Designing a minibinder against flagellar protein FlgN

The site on FlgN from Desulfobacter is a long, mostly helical surface where oily side chains lie among charged and polar ones. A binder has to cover the first kind without leaving the others stripped of water and short of partners. All structures and binding effects described here are predictions, and none has been measured.

Target sequence: MTTEIFEVKQAIENLNDLTEAHINAFDNQALPDIDNQTASRTRAFSKIKESVDKLMQEMGEVEKEDTIREIQEEIVPAVKELMSQNIRLESKIREHKSQLEASMKRLNSGRKAINGYGATALIGQQFNKVIATTN

Starting 70-residue minibinder: MFEDLSEEEKEEFKKLIKQKRKVGRSGPVNLIRKMMLEILLKFAEAGGDKEAKKILKKEWEKVKKIPLEI

A model of the two together, with the target as the first chain:
Amino acid sequence: MTTEIFEVKQAIENLNDLTEAHINAFDNQALPDIDNQTASRTRAFSKIKESVDKLMQEMGEVEKEDTIREIQEEIVPAVKELMSQNIRLESKIREHKSQLEASMKRLNSGRKAINGYGATALIGQQFNKVIATTN
Amino acid sequence: MFEDLSEEEKEEFKKLIKQKRKVGRSGPVNLIRKMMLEILLKFAEAGGDKEAKKILKKEWEKVKKIPLEI
């Protein structure tokens, strides 16, 4: 594995780890710091882009076939994993947006304490999960 | 409706609006998605993988239409 391929792989794994941490933050914090999350991922991606540009610039005609094979074996799987994690992050952000909208509606309508804070919906959601797992 | 809220509730509502504005643009996630597709395209082109390139270009056309919020 060349130094350039190793650098690309490490940069991608760093962003993947960061993305996982940001996904978990939505489970652990009511109002995760979106600006800091975005800035951190943008900086991490800039390092990926820089390392990919260096790899592509230094890839010579000699042994190009071996380099492409190593990219396919080492880098492409890491990119696919990162893309999968980014889809998970998108789902978490979408869920967070819905929760924010619901909270604003409750404050605006004064319904914050009316119906037991969604206990019935929570029970129904857990019930559906149990049914799905027992099949 | 806003005038019916306590000062504490008004502050909470302001926090929620600010947070919603930050997450409502698709920008935080879509930027990374676009950049990853661009990288995969570079690799497919370098490797001469015409089928991968075709699939990735199709995905890129879908994603590039999604605006990056400012």

Each round mutates the reference, meaning the best design so far. Mutations are always in the binder, in its first helix unless a loop is specified.

G24 only grazes target K97. Should G24W be considered a downgrade from the reference? Yes, a predicted downgrade. The variant has no reliable bound pose, so its contacts cannot explain the loss.

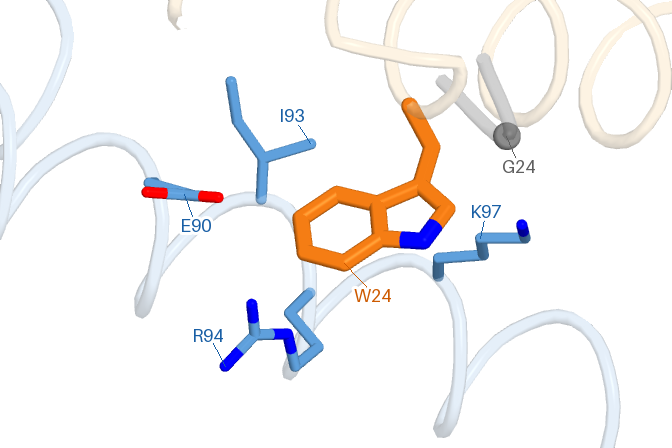
G24W is shown with target E90, I93, R94 and K97, the old side chain in gray, the new one in orange and target residues in blue. Here and below, any dashes link polar atoms that lie close in one sampled model; the text goes by what most predictions agree on, which may be fewer bonds.

M1, in a loop, brushes target N108. Q19 rests against target L31 and L100 and hydrogen-bonds to target H96 and the P32 backbone. Would you expect M1G/Q19N to loosen the binder's hold? Yes, the modelled hold loosens, and no dependable pose emerges. The shorter asparagine may fall short of glutamine's partners, though the two mutations are not separated.

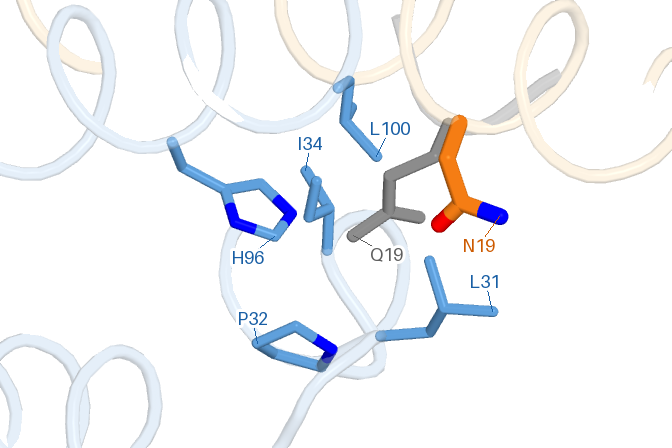
Q19N is shown with target L31, P32, I34, H96 and L100.

G47 makes only glancing contact with target I68. Gain, loss or no change from G47V? Essentially no predicted change. Valine meets target I68 and Q72, but binder I32 loses contact with target F45, which may offset the addition.

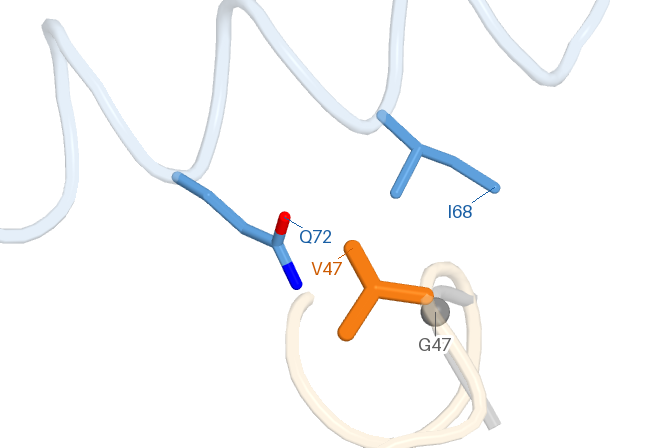
G47V is shown with target I68 and Q72.

L16 lies against target S103 and M104. Will L16K let the binder engage more strongly? No, it is predicted to engage far less strongly. The variant cannot be placed with confidence; a likely cause is the cost of burying a charge against methionine.

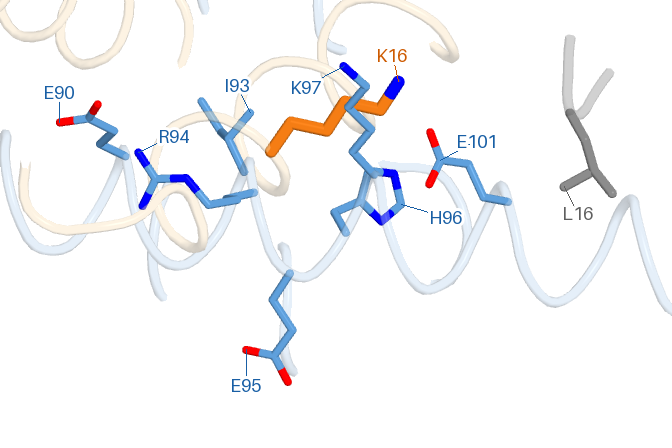
L16K is shown with target I93, H96, K97 and E101.

Q19 combines nonpolar contacts with hydrogen bonds to target P32 and H96. Does Q19L raise binding? It doesn't; it lowers predicted binding, leaving the pose uncertain. Leucine's side chain cannot form those bonds, which suggests that nonpolar contact alone is insufficient here.

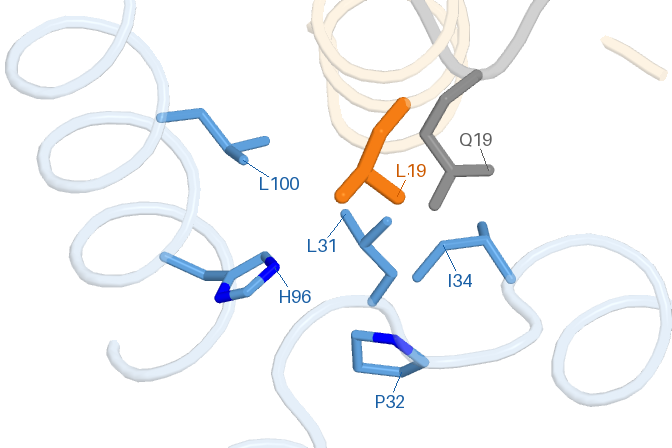
Q19L is shown with target L31, P32, I34, H96 and L100.

E12 scarcely reaches target L107. How would E12W change the interaction? By the prediction, it likely wouldn't. Tryptophan settles against target L31 and binder F43 picks up target L55, so added contact need not bring a benefit.

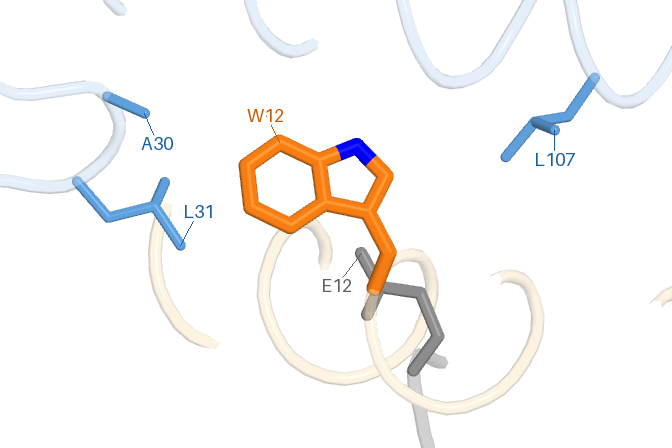
E12W is shown with target A30, L31 and L107.

M35 leans on target F45. Is M35K a downgrade? No, it is computed to be essentially a lateral move. Lysine keeps the contact, probably using its hydrocarbon stem while the charged tip stays in water.

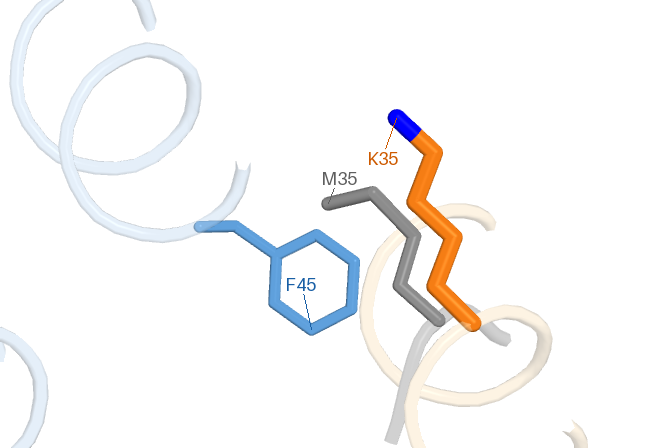
M35K is shown with target F45.

E9 sits against target L107, and M35 against target F45. Would you expect E9V/M35I to loosen the hold? Yes, the predicted hold loosens greatly, with no trustworthy pose. Both replacements branch near the backbone, which can disfavor a helix, but this round cannot divide the blame.

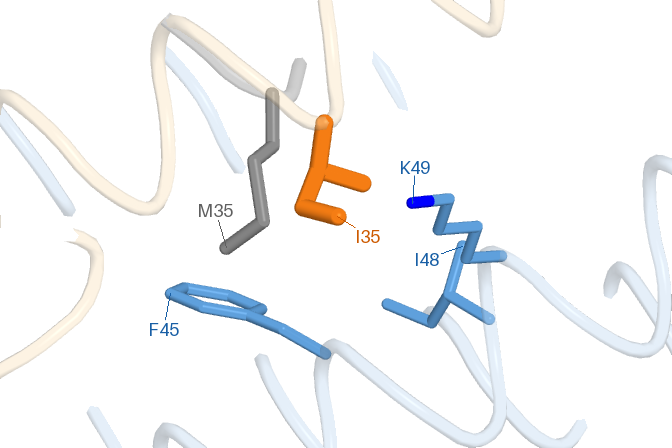
M35I is shown with target F45, I48 and K49.

L16 contacts target S103 and M104, while Q19 hydrogen-bonds to target P32 and H96. Gain, loss or no change from L16F/Q19E? A large predicted loss. The pose is unresolved, and either mutation could be responsible: phenylalanine may crowd its neighbors, and glutamate lacks glutamine's hydrogen-bond donor.

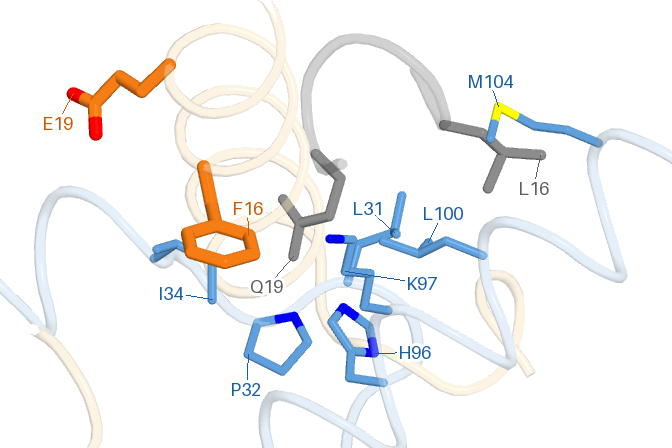
L16F/Q19E is shown with target L31, P32, H96, L100 and M104.

G24 skims target K97, and I32 touches target R41, F45 and N86. Will G24F/I32L let the binder engage more strongly? No, about as strongly in the model. Phenylalanine reaches target N135, while leucine keeps target F45 and N86 but gives up R41. Position 24 can therefore accept a ring, at least in this pairing.

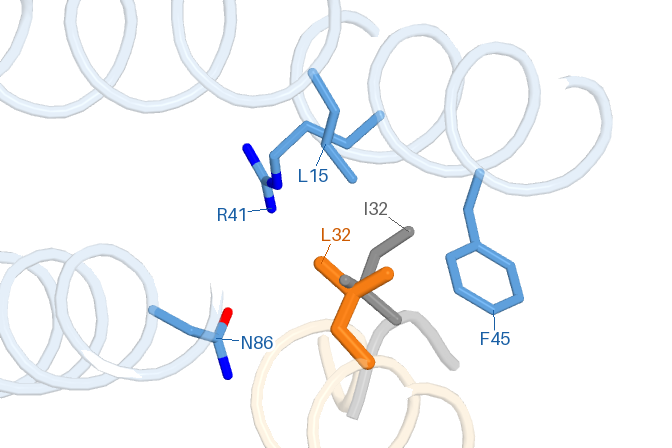
I32L is shown with target L15, R41, F45 and N86.

K20 lies along target E101 and M104, forming a salt bridge with the glutamate. Does K20T raise binding? It doesn't; computed binding falls. Threonine only brushes target L100 and M104, and binder L40 loses target M83. The position probably needs lysine's reach and positive charge.

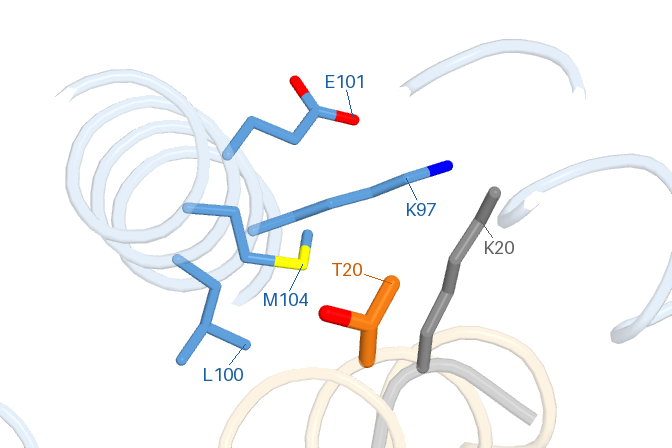
K20T is shown with target K97, L100, E101 and M104.

E9 rests on target L107. How would E9I change the interaction? It is predicted to weaken it sharply, and no reliable pose results. An oily residue beside leucine looks reasonable, so the old contact does not explain this. As with valine earlier, branching or the missing charge may be the trouble.

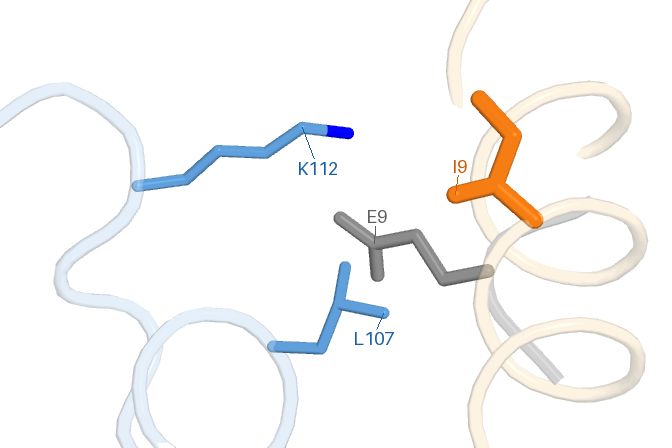
E9I is shown with target L107 and K112.

L16 meets target S103 and M104, while K22 touches target I34 and forms a salt bridge with target D35. Should L16G/K22E count as a downgrade? Yes, a large one by prediction, with the bound arrangement left in doubt. Glycine removes a packing side chain and glutamate may repel the aspartate, but their effects are not isolated.

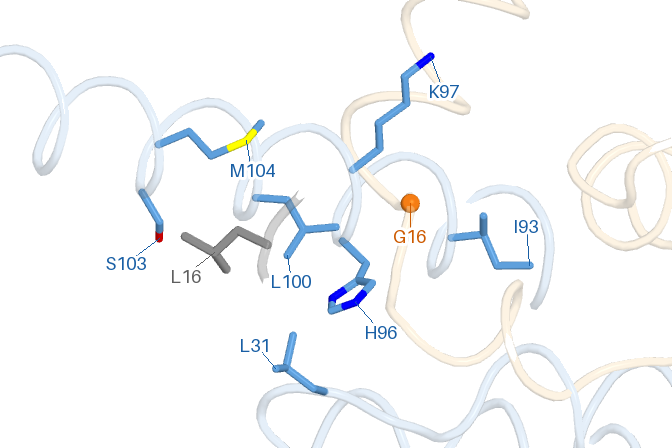
L16G is shown with target L31, L100, S103 and M104.

L16 adjoins target S103 and M104, and F43 nestles among target V52, M56, I71, I75 and V76. Would you expect L16M/F43L to loosen the hold? Yes, it loosens in the model. Methionine contacts target L100 and M104, but L43 retains only target I71. Nearby binder residues gain contacts, while binder I32 loses target F45 and binder L37 and L40 lose target M83. An underfilled pocket is a plausible cause, although L16M may contribute.

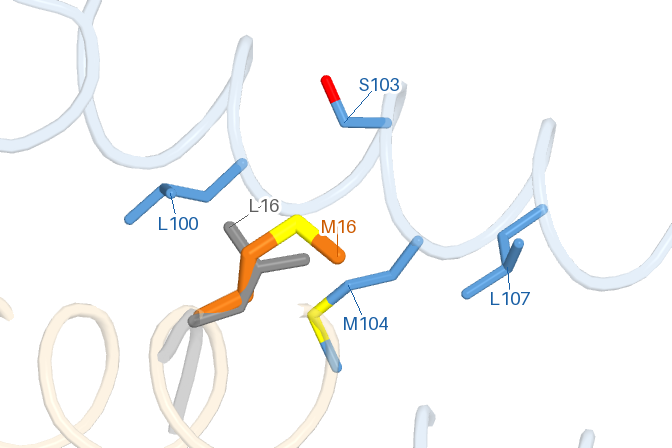
L16M is shown with target L100, S103, M104 and L107.

I70, in the binder's terminal loop, has no lasting contact with the target. Gain, loss or no change from I70F? A predicted gain, and this variant replaces the starting design as the reference. Phenylalanine lies against target E90, I93 and R94, and its backbone hydrogen-bonds to target K97, although binder L40 loses target M83. The broad ring probably anchors the tail on the isoleucine and the stems of its charged neighbors.

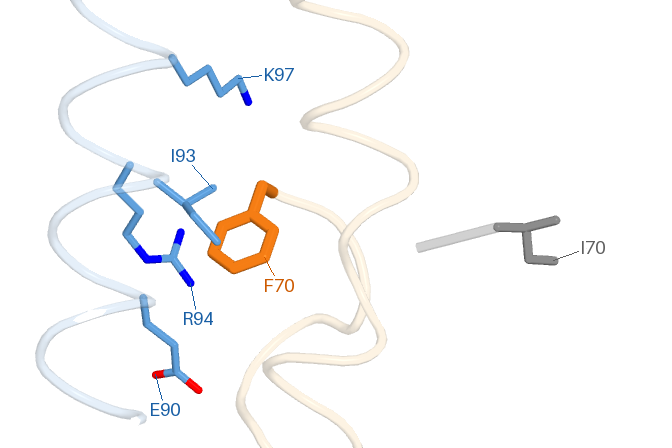
I70F is shown with target E90, I93, R94 and K97.

In this reference, N30 hardly touches target E90 and I32 rests on target F45. Will N30L/I32Q let the binder engage more strongly? Yes, far more strongly by prediction, and both mutations are carried forward. Leucine presses against target E90, while glutamine keeps target F45 and hydrogen-bonds to target T42. New hydrogen bonds also link binder R33 to target N86 and the binder's D4 backbone to target R111, though binder V29 loses target E90 and binder I39 loses target F45. The pair may seat the helix better, but neither mutation can be credited alone.

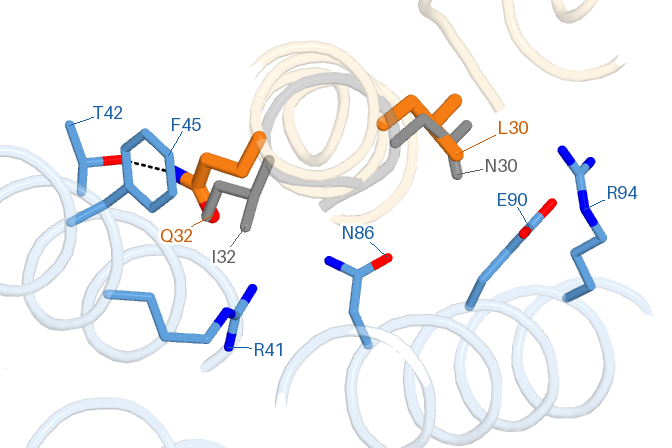
N30L/I32Q is shown with target R41, T42, F45, N86, E90 and R94.

R33 lies against target N86 and I87, hydrogen-bonds to that asparagine's side chain and backbone, and forms a salt bridge with target E90. Does R33Q raise binding? It doesn't; predicted binding drops steeply. Glutamine still bonds to target N86 and adds packing and a backbone hydrogen bond at target M83, but the salt bridge disappears and binder L30 loses target E90. Arginine's charge and length appear hard to replace.

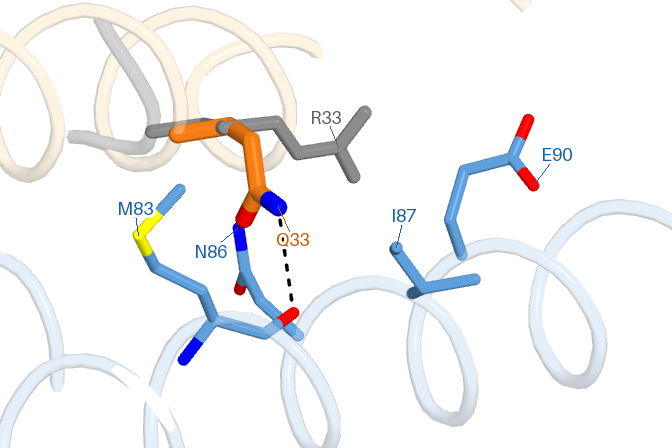
R33Q is shown with target M83, N86, I87 and E90.

The best design overall is N30L/I32Q/I70F, which has a confidently modelled interface and is predicted to bind far better than the start.

Final sequence: MFEDLSEEEKEEFKKLIKQKRKVGRSGPVLLQRKMMLEILLKFAEAGGDKEAKKILKKEWEKVKKIPLEF

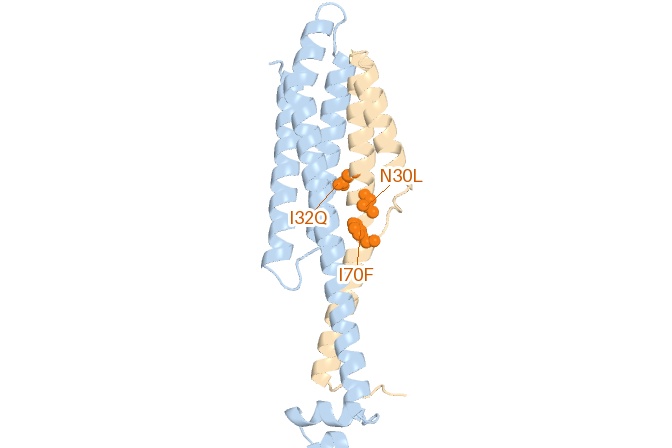
The whole final complex is shown with the target in pale blue, the binder in pale orange and side chains that differ from the start as orange spheres.

The predictions favor a long binder helix that matches the target's chemistry patch by patch. Single mutations point to binder E9 beside target L107 and R111, nonpolar L16 against target M104, and the Q19 amide bonding to target P32 and H96. They also favor long, positive side chains at binder positions 20 and 33, facing target E101 and E90 respectively, and an aromatic ring at binder position 70 over target I93. Paired mutations suggest keeping binder F43 in its oily pocket and combining binder L30 with a hydrogen-bonding Q32.

The same predictions argue against lysine at binder position 16, an oily branched residue at 9, and removing the polar partnerships at 19, 20 and 33. Binder positions 12, 35 and 47 each tolerate a substitution, but extra contact at 12 or 47 brings no predicted gain.